Supplementary Note: Stepwise mutation of a nanobody against an Activator of Hsp90 ATPase-like protein

The most distinctive residue of this site is a phenylalanine on a strand of the target, where it offers a broad aromatic surface to a binder. Leucine, valine and methionine side chains lie near it, while the surrounding helices and loops carry many acidic residues and a few lysines. The site therefore asks for greasy contact and well-placed charge at once. The target is an Activator of Hsp90 ATPase-like protein from Flavobacterium, and the sequence shown may be a single domain of it. The binder is a nanobody. Nothing here was measured: the structures are models, and each verdict on binding is a prediction drawn from a computed view of the interface.

Target sequence: MSAKIIHKTVNLKASPERVWQVLLESPYIEEWYAEFGEDLKVETDWSPGSKYRVVDKNGFGMIGKIAENVPMKTLSIEPEGMVKDHKDDFESAEAKQLKGNRETYWLSETAEGTKLDIESACSEEYADMMADMWDKALVIIKKLSEK
Starting binder sequence: QVQLVESGGGLVQAGGSLRLSCAVSGRTSRLYALGWFRQAPGKEREFVATILVIDGNTLYADSVKGRFTISRDTAKNMVFLQMNSLKIEDTALYYCAVVRVFRGIQDISGSSPDYWGQGTQVTVSS

Modelled complex:
Amino acid sequence: MSAKIIHKTVNLKASPERVWQVLLESPYIEEWYAEFGEDLKVETDWSPGSKYRVVDKNGFGMIGKIAENVPMKTLSIEPEGMVKDHKDDFESAEAKQLKGNRETYWLSETAEGTKLDIESACSEEYADMMADMWDKALVIIKKLSEK
Amino acid sequence: QVQLVESGGGLVQAGGSLRLSCAVSGRTSRLYALGWFRQAPGKEREFVATILVIDGNTLYADSVKGRFTISRDTAKNMVFLQMNSLKIEDTALYYCAVVRVFRGIQDISGSSPDYWGQGTQVTVSS
């Protein structure tokens, strides 16, 4: 299965601390996560190596781990499987499509605030939809960051 | 919330064609796909084809690629499955379904879509 890398960059008129808050903390993360699933809830303590589990109201979502967390600089998540009907799924074709993928956020301080770079792997057949979802999520991230 | 009514099934000779229709009522979110699954006697339900609500992108099972085409009439809220070059192995009860989507990934396993129709029988004879 082929993976495509979606790369997005946005300049935010907000401190790296505020941007980091918007990316990781409730209620902000739920607001921009809404572009990727209905009523998504994230379960993680954000420490490197810890479980990262994000599930919608119907028990459908993703499980993986936090691969890297350097506060206000880099967050990287490594998907490992899906969640279906509230149960972890590492064996389905959908789950196996996720293996080897990464989703990484980088923050760089700029003269007017923060540059946010995102790379997110997805399968080739979903790439256009995922890129569109990221565009919409970034509008929300910018709005929340620049409050 | 969503109701699905299939039609267009029937008896057809191998090598022939058939077009299935699905009338969709109710509101589908942009985070769903509409599609077709099938179940032959004594077998598990299997994915056939889906079309994404948000952008119309399509996905097909390998066994039907090049022979089946899924399409949608958004104005009439209809989903279609054009089935060409039919084989005896295509004999099944065909269900229209709403498929969950998370971050672009569709739940195409043989387990439960959120909504289905009652099914329409397709029988391919030799």

Numbering runs sequentially along each chain and does not follow an antibody scheme. All mutations are in the binder. The phenylalanine described above is the target's Phe60. In the starting model, the binder's third loop (CDR3) covered it with Arg100, Phe102 and Asp107. Phe102 also reached the target's Leu40, Val54, Gly61 and Met62. Nearby, the binder's Arg103 formed a salt bridge with the target's Glu103 and paired backbone to backbone with Phe36. In the first loop (CDR1), Arg30 formed a salt bridge with the target's Glu35. Each trial below was compared with the working design, meaning the best design up to that point.

Trial 1. Consider D114Y, in CDR3, which was predicted to improve binding, and it became the working design. Asp114 had only grazed the target's Asn58, and Tyr114 did little more, lightly touching Glu38 and Asn58. The clearer gains lay elsewhere: the binder's Arg30 added a salt bridge with the target's Asp132 and packed on Lys136, and Ile54 packed on Met133. Removing a negative charge near the target's Glu38 may have helped, although the direct contacts explain little.

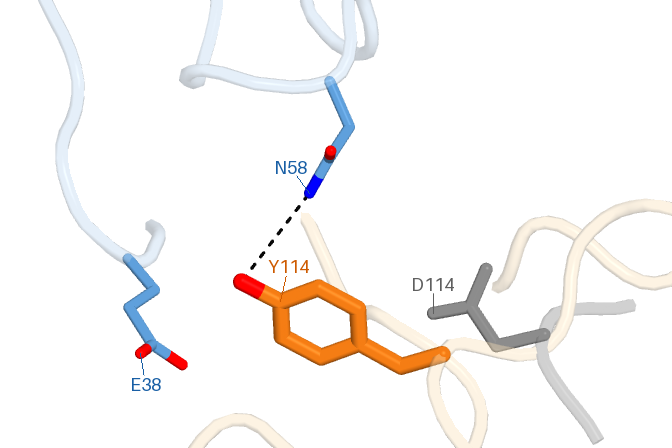
Close-up of D114Y, with the old side chain in gray, the new one in orange, and the target's Glu38 and Asn58 in blue. Throughout, dashed lines are the polar contacts of just the one model drawn; the text goes by what most predictions agree on, which may be fewer bonds.

Trial 2. Introduced into the working design, the R103F mutation was predicted to loosen binding, so it was not kept. Arg103, in CDR3, had bridged to the target's Glu103, hydrogen-bonded to Ser120, paired with the backbone of Phe36, and packed on Phe36 and Met130. Phe103 packed on Tyr33, Phe36 and Met130 but lost all the polar contacts. The likely reason is charge: phenylalanine cannot answer the acid at Glu103.

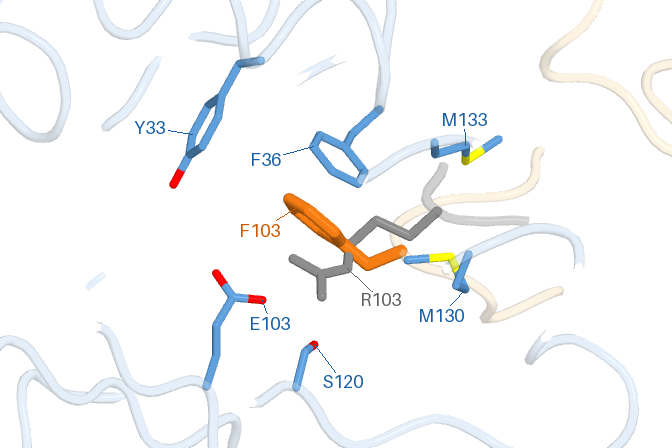
Close-up of R103F, with the target's Tyr33, Phe36, Glu103, Ser120, Met130 and Met133.

Trial 3. What D107Y did to binding, by prediction, was weaken it greatly, and the working design stayed as it was. Asp107, in CDR3, had packed on the target's Phe60. Tyr107 kept that contact and added Met82 and Glu94, while the binder's Gln106 gained contact with Tyr126. Against this, the binder's Arg103 lost its backbone pairing and packing with Phe36, and Ile54 lost Met133. The larger side chain may have cost more in neighboring contacts than it gained in this setting.

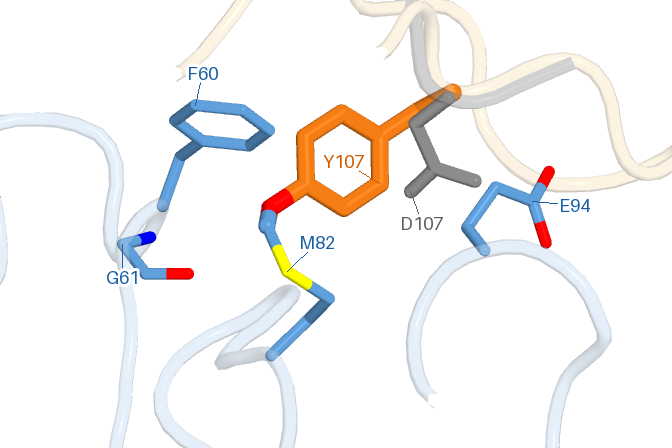
Close-up of D107Y, with the old binder laid onto the new pose and the target's Phe60, Gly61, Met82 and Glu94.

Trial 4. With F102V, the binder was predicted to rank below the working design, and the mutation was dropped. Phe102 had spread over the target's Leu40, Val54, Phe60, Gly61 and Met62; Val102 packed only on Leu40 and Phe60. The binder's Asn57 gained a hydrogen bond to the backbone of Glu125, but Arg103 lost Ser120 and Met130, and Ile54 lost Met133. Valine is hydrophobic yet smaller, so it probably left part of this greasy patch uncovered.

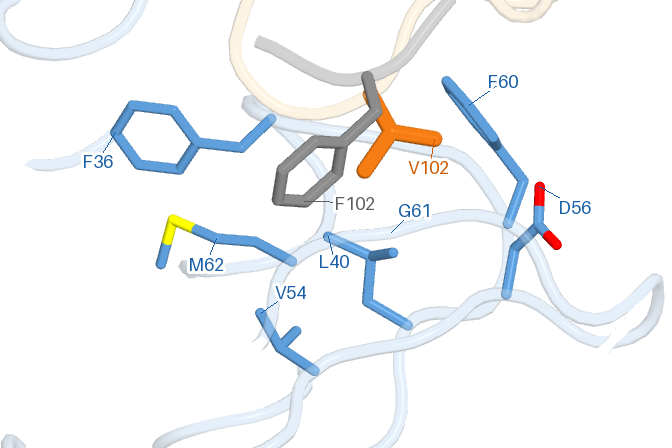
Close-up of F102V, with the target's Phe36, Leu40, Val54, Asp56, Phe60, Gly61 and Met62.

Trial 5. As for S29E/R30K/I54V, the binder was predicted to end up binding worse, and the set was not carried forward. In CDR1, Glu29 now packed on the target's Glu38, an acid against an acid. Lys30 kept the salt bridge with Glu35 but lost the one Arg30 had made with Asp132, along with its packing on Lys136. In CDR2, Val54 no longer packed on Met133. A new salt bridge between the binder's Arg100 and the target's Asp85 did not offset the change. Repulsion at Glu38 may have contributed, but the three mutations were not separated.

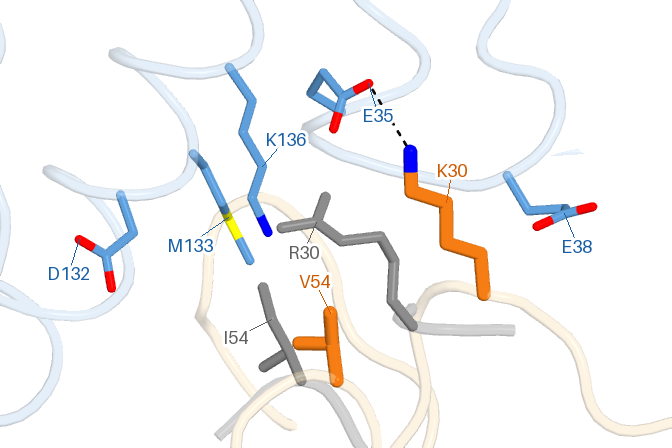
Close-up of R30K and I54V, with the target's Glu35, Glu38, Asp132, Met133 and Lys136.

Trial 6. Consider L31T/R100W, which was predicted to worsen binding, leaving the working design unchanged. Leu31, in CDR1, had packed on the target's Phe36, Gly37 and Glu38; Thr31 made only slight contact with Phe36 and Met133. Trp100, in CDR3, replaced a hydrogen bond to the backbone of Asn58 with one to Asp56, and packed on Phe60, Gly61 and Met82. The binder also shifted, and Arg30 lost Asp132 and Lys136. The smaller, more polar threonine may have given up useful greasy contact, but the pair cannot be untangled.

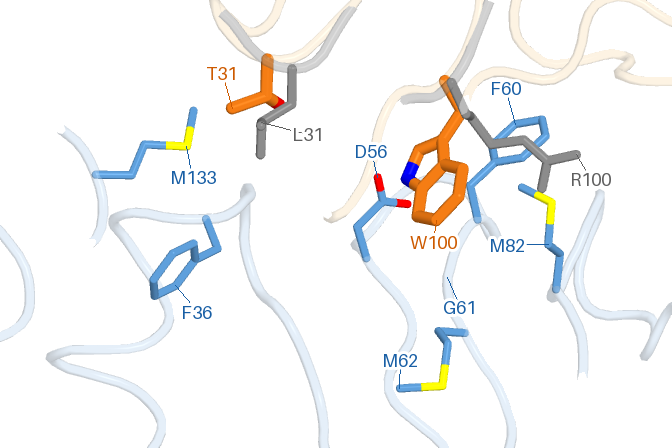
Close-up of L31T and R100W, with the old binder laid onto the new pose and the target's Phe36, Asp56, Phe60, Gly61, Met62, Met82 and Met133.

Trial 7. Introduced into the working design, the V101P mutation was predicted to loosen binding severely, and it was rejected. Val101, in CDR3, had made only light contact with the target's Phe36, Gly37 and Phe60. The variant could not be placed reliably, so its contacts cannot be read. Proline restricts the backbone, which may have disturbed the loop that carries the neighboring contact residues.

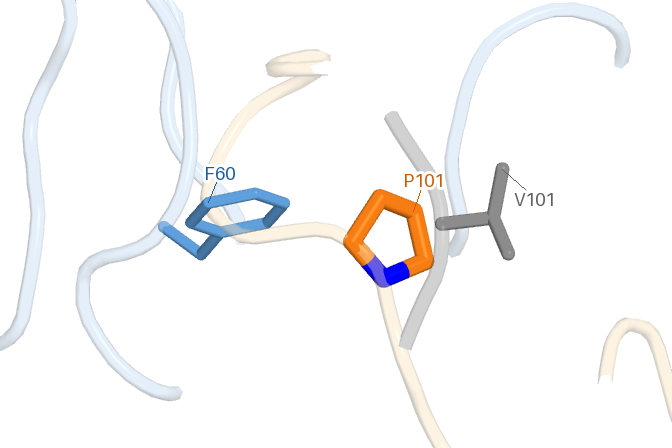
Close-up of V101P, with the variant laid onto the earlier design's pose and the target's Phe60.

Trial 8. What D107W/Y114F did to binding, by prediction, was weaken it greatly, so neither mutation was kept. Before the change, Asp107 packed on the target's Phe60, and Tyr114 lightly touched Glu38 and Asn58. Tryptophan brought bulk in place of charge, and phenylalanine removed a hydroxyl. The model gave no dependable placement for the variant, so the contacts neither explain the result nor divide it between the two.

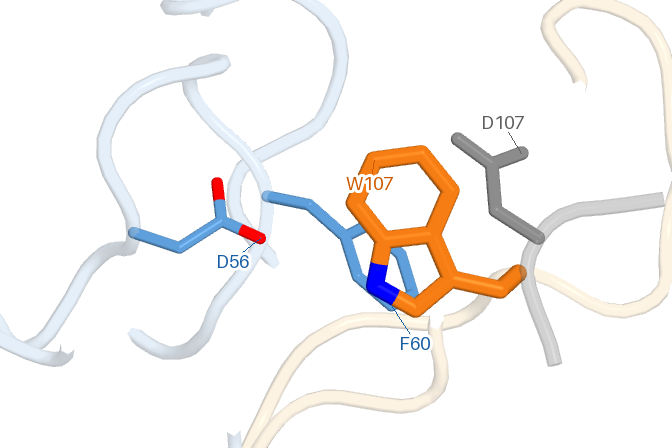
Close-up of D107W, with the variant laid onto the earlier design's pose and the target's Asp56 and Phe60.

Trial 9. With F102N, the binder was predicted to rank far below the working design, which remained in place. Phe102 was still the side chain covering the target's Leu40, Val54, Phe60, Gly61 and Met62. No trustworthy arrangement emerged for Asn102. A polar amide is a poor match for so hydrophobic a patch, which probably accounts for at least part of the loss.

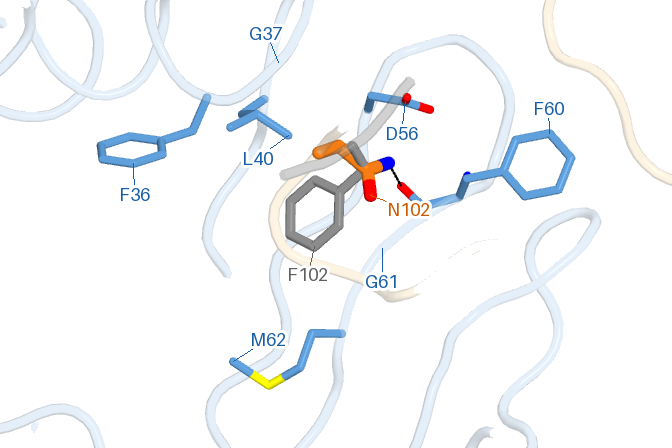
Close-up of F102N, with the target's Phe36, Gly37, Leu40, Asp56, Phe60, Gly61 and Met62.

Trial 10. As for Y32R/F102V/D107Y, the binder was predicted to end up binding far better, and all three mutations entered the working design. In CDR1, Tyr32 had barely met the target's Glu38; Arg32 formed salt bridges with Glu35 and Asp132 and packed on Met129 and Met133, despite lying near Lys136. In CDR3, Val102 packed on Leu40, Phe60 and Gly61. Tyr107 packed on Phe60, Met82 and Lys84 and hydrogen-bonded to the backbone of Gly61 and Val83. The binder shifted, and Arg30 gave up Asp132 to pack on Ala34 and Glu35. F102V and D107Y had each been predicted to harm binding alone, so their value appears to depend on context. The new positive charge beside two acids is a plausible contributor, though Y32R was not tested alone.

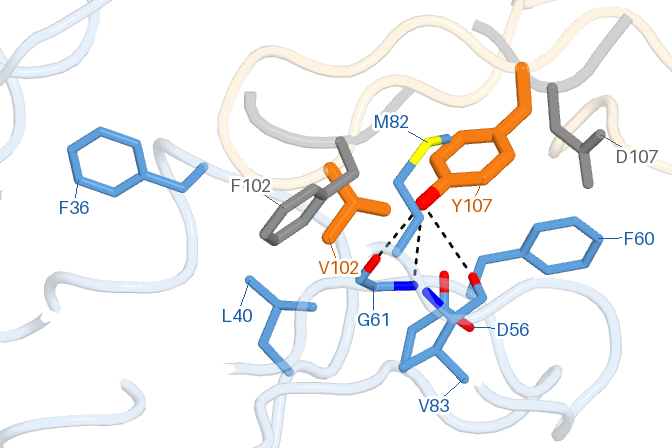
Close-up of F102V and D107Y, with the target's Phe36, Leu40, Asp56, Phe60, Gly61, Met82 and Val83.

Trial 11. Consider N57P, in CDR2, which was predicted to worsen binding greatly and was not kept. Asn57 had hydrogen-bonded to the backbone of the target's Glu125, a bond proline's side chain cannot make. That loss may matter, but the variant's position was too uncertain to show what replaced it.

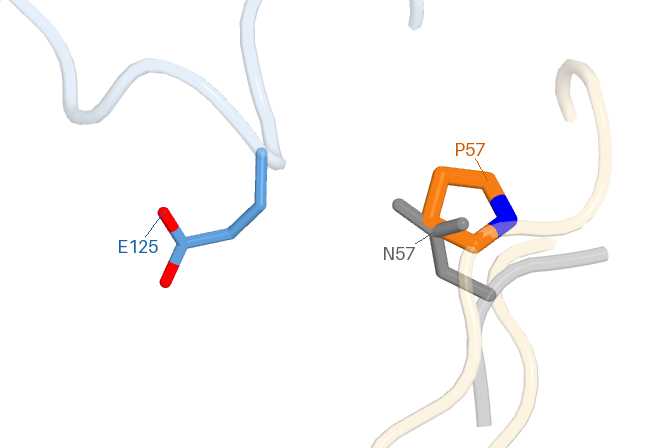
Close-up of N57P, with the target's Glu125.

Trial 12. Introduced into the working design, the N57P/Q106I pair was predicted to tighten binding, and both mutations were carried forward. Pro57 packed on the target's Glu125. In CDR3, Ile106 exchanged Gln106's hydrogen bond to Tyr126 for packing on the same residue. The binder's Leu52 also gained Met129, and Arg103 gained Leu40. Since N57P alone had fared badly in the predictions, the partner mutation evidently mattered; greasy contact with Tyr126 may be why, although Q106I was not tried by itself.

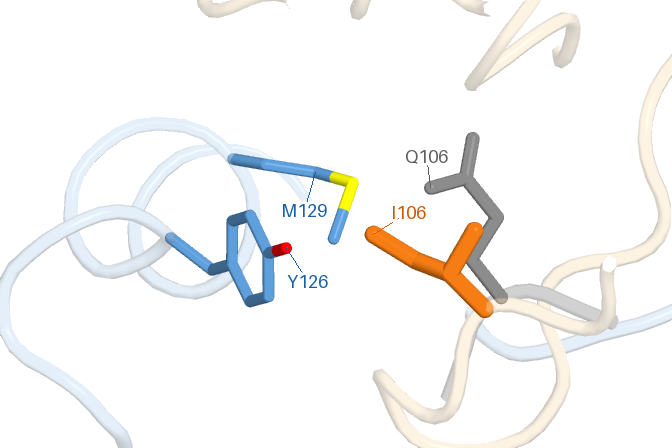
Close-up of Q106I, with the target's Tyr126 and Met129.

Trial 13. What R32Y/R103S/Y107D did to binding, by prediction, was weaken it greatly, and the working design was retained. Tyr32 lost steady contact with the target, including both salt bridges. Ser103 kept the backbone pairing with Phe36 but lost the salt bridge with Glu103, the hydrogen bond to Tyr52 and the surrounding packing. Asp107 kept only Phe60. Losing two positive charges opposite acids probably hurt, but the shares of the three mutations are unknown.

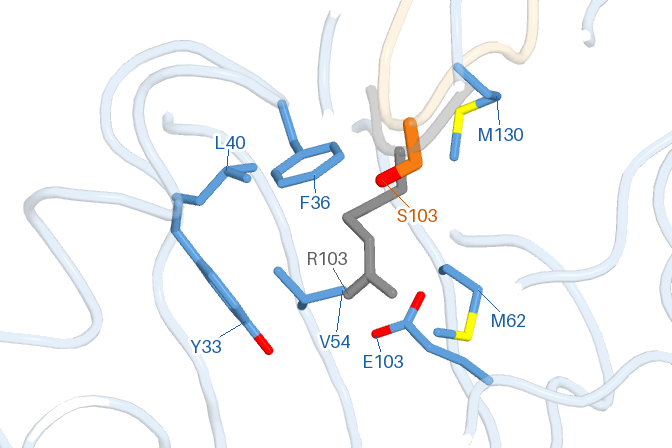
Close-up of R103S, with the target's Tyr33, Phe36, Leu40, Val54, Met62, Glu103 and Met130.

Trial 14. With R30G/Y114F, the binder was predicted to rank far below the working design, and the pair was discarded. Arg30 had bridged to the target's Glu35; Gly30 has no side chain to do so. Tyr114 had packed on Glu38 and hydrogen-bonded to its backbone, whereas Phe114 packed on Asn58. The binder's Arg32 also lost its salt bridges with Glu35 and Asp132. Lost charge pairing is the likeliest reason, with the two mutations unseparated.

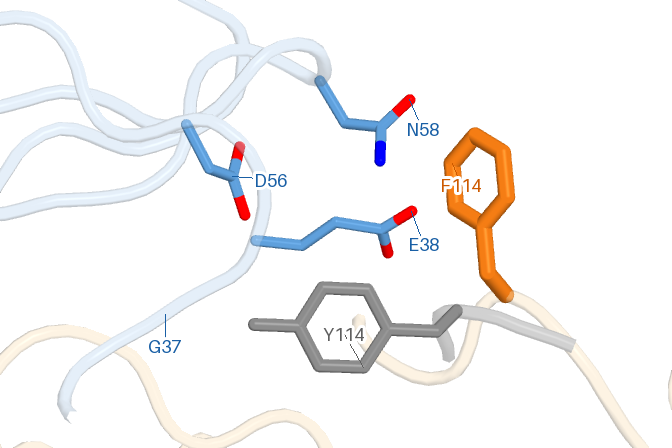
Close-up of Y114F, with the target's Gly37, Glu38, Asp56 and Asn58.

Trial 15. As for G104I/Y107H, the binder was predicted to end up binding much worse, and neither mutation was adopted. Gly104 had lightly touched the target's Met129, Met130 and Met133, and Tyr107 had held Phe60, Met82, Lys84 and the backbone of Gly61 and Val83. The variant had no reliable placement. Isoleucine's added bulk may have crowded the loop, but the contacts cannot confirm this.

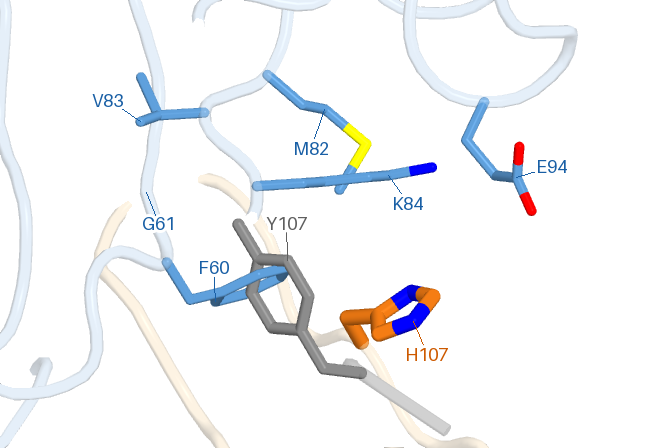
Close-up of Y107H, with the target's Phe60, Gly61, Met82, Val83, Lys84 and Glu94.

The best design overall was the one reached in trial 12, predicted to bind far better than the start. It carries Y32R, N57P, F102V, Q106I, D107Y and D114Y.

Final binder sequence: QVQLVESGGGLVQAGGSLRLSCAVSGRTSRLRALGWFRQAPGKEREFVATILVIDGPTLYADSVKGRFTISRDTAKNMVFLQMNSLKIEDTALYYCAVVRVVRGIIYISGSSPYYWGQGTQVTVSS

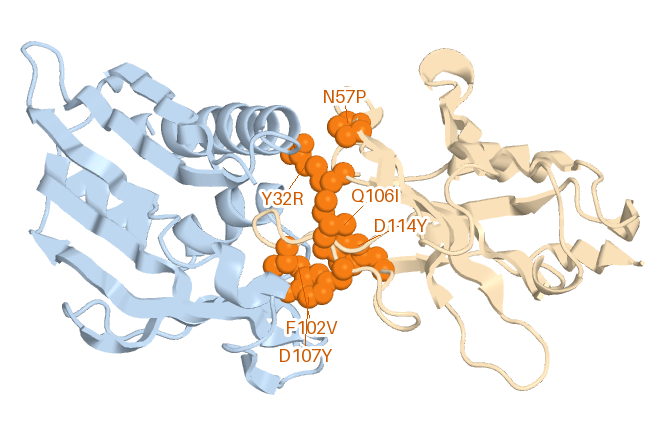
The whole final complex, with the target in pale blue, the binder in pale orange, and the side chains that differ from the start as orange spheres.

What this target wants from a binder, as far as the predictions favor anything, is a hydrophobic CDR3 framed by positive charge. Position 103 favors arginine, which answers the target's Glu103; phenylalanine there was predicted to be worse. Positions 30 and 32 seem to suit arginine facing Glu35 and Asp132, though their replacements were only tested alongside other mutations. Position 102 needs a hydrophobic side chain over Leu40 and Phe60: phenylalanine served the early design, valine served the later one, and asparagine fared badly. Position 107 favors tyrosine in the final setting, but not in the early one. Position 114 favors tyrosine over aspartate, and position 106 appears to suit isoleucine against Tyr126 when paired with proline at 57. The predictions advise against proline at 101, and against proline at 57 without its partner. More tentatively, they also caution against an added acid near Glu38 and extra bulk at Gly104. The broader lesson is that a mutation's predicted value can reverse as its neighbors change, so a residue rejected once may merit another trial in a new setting.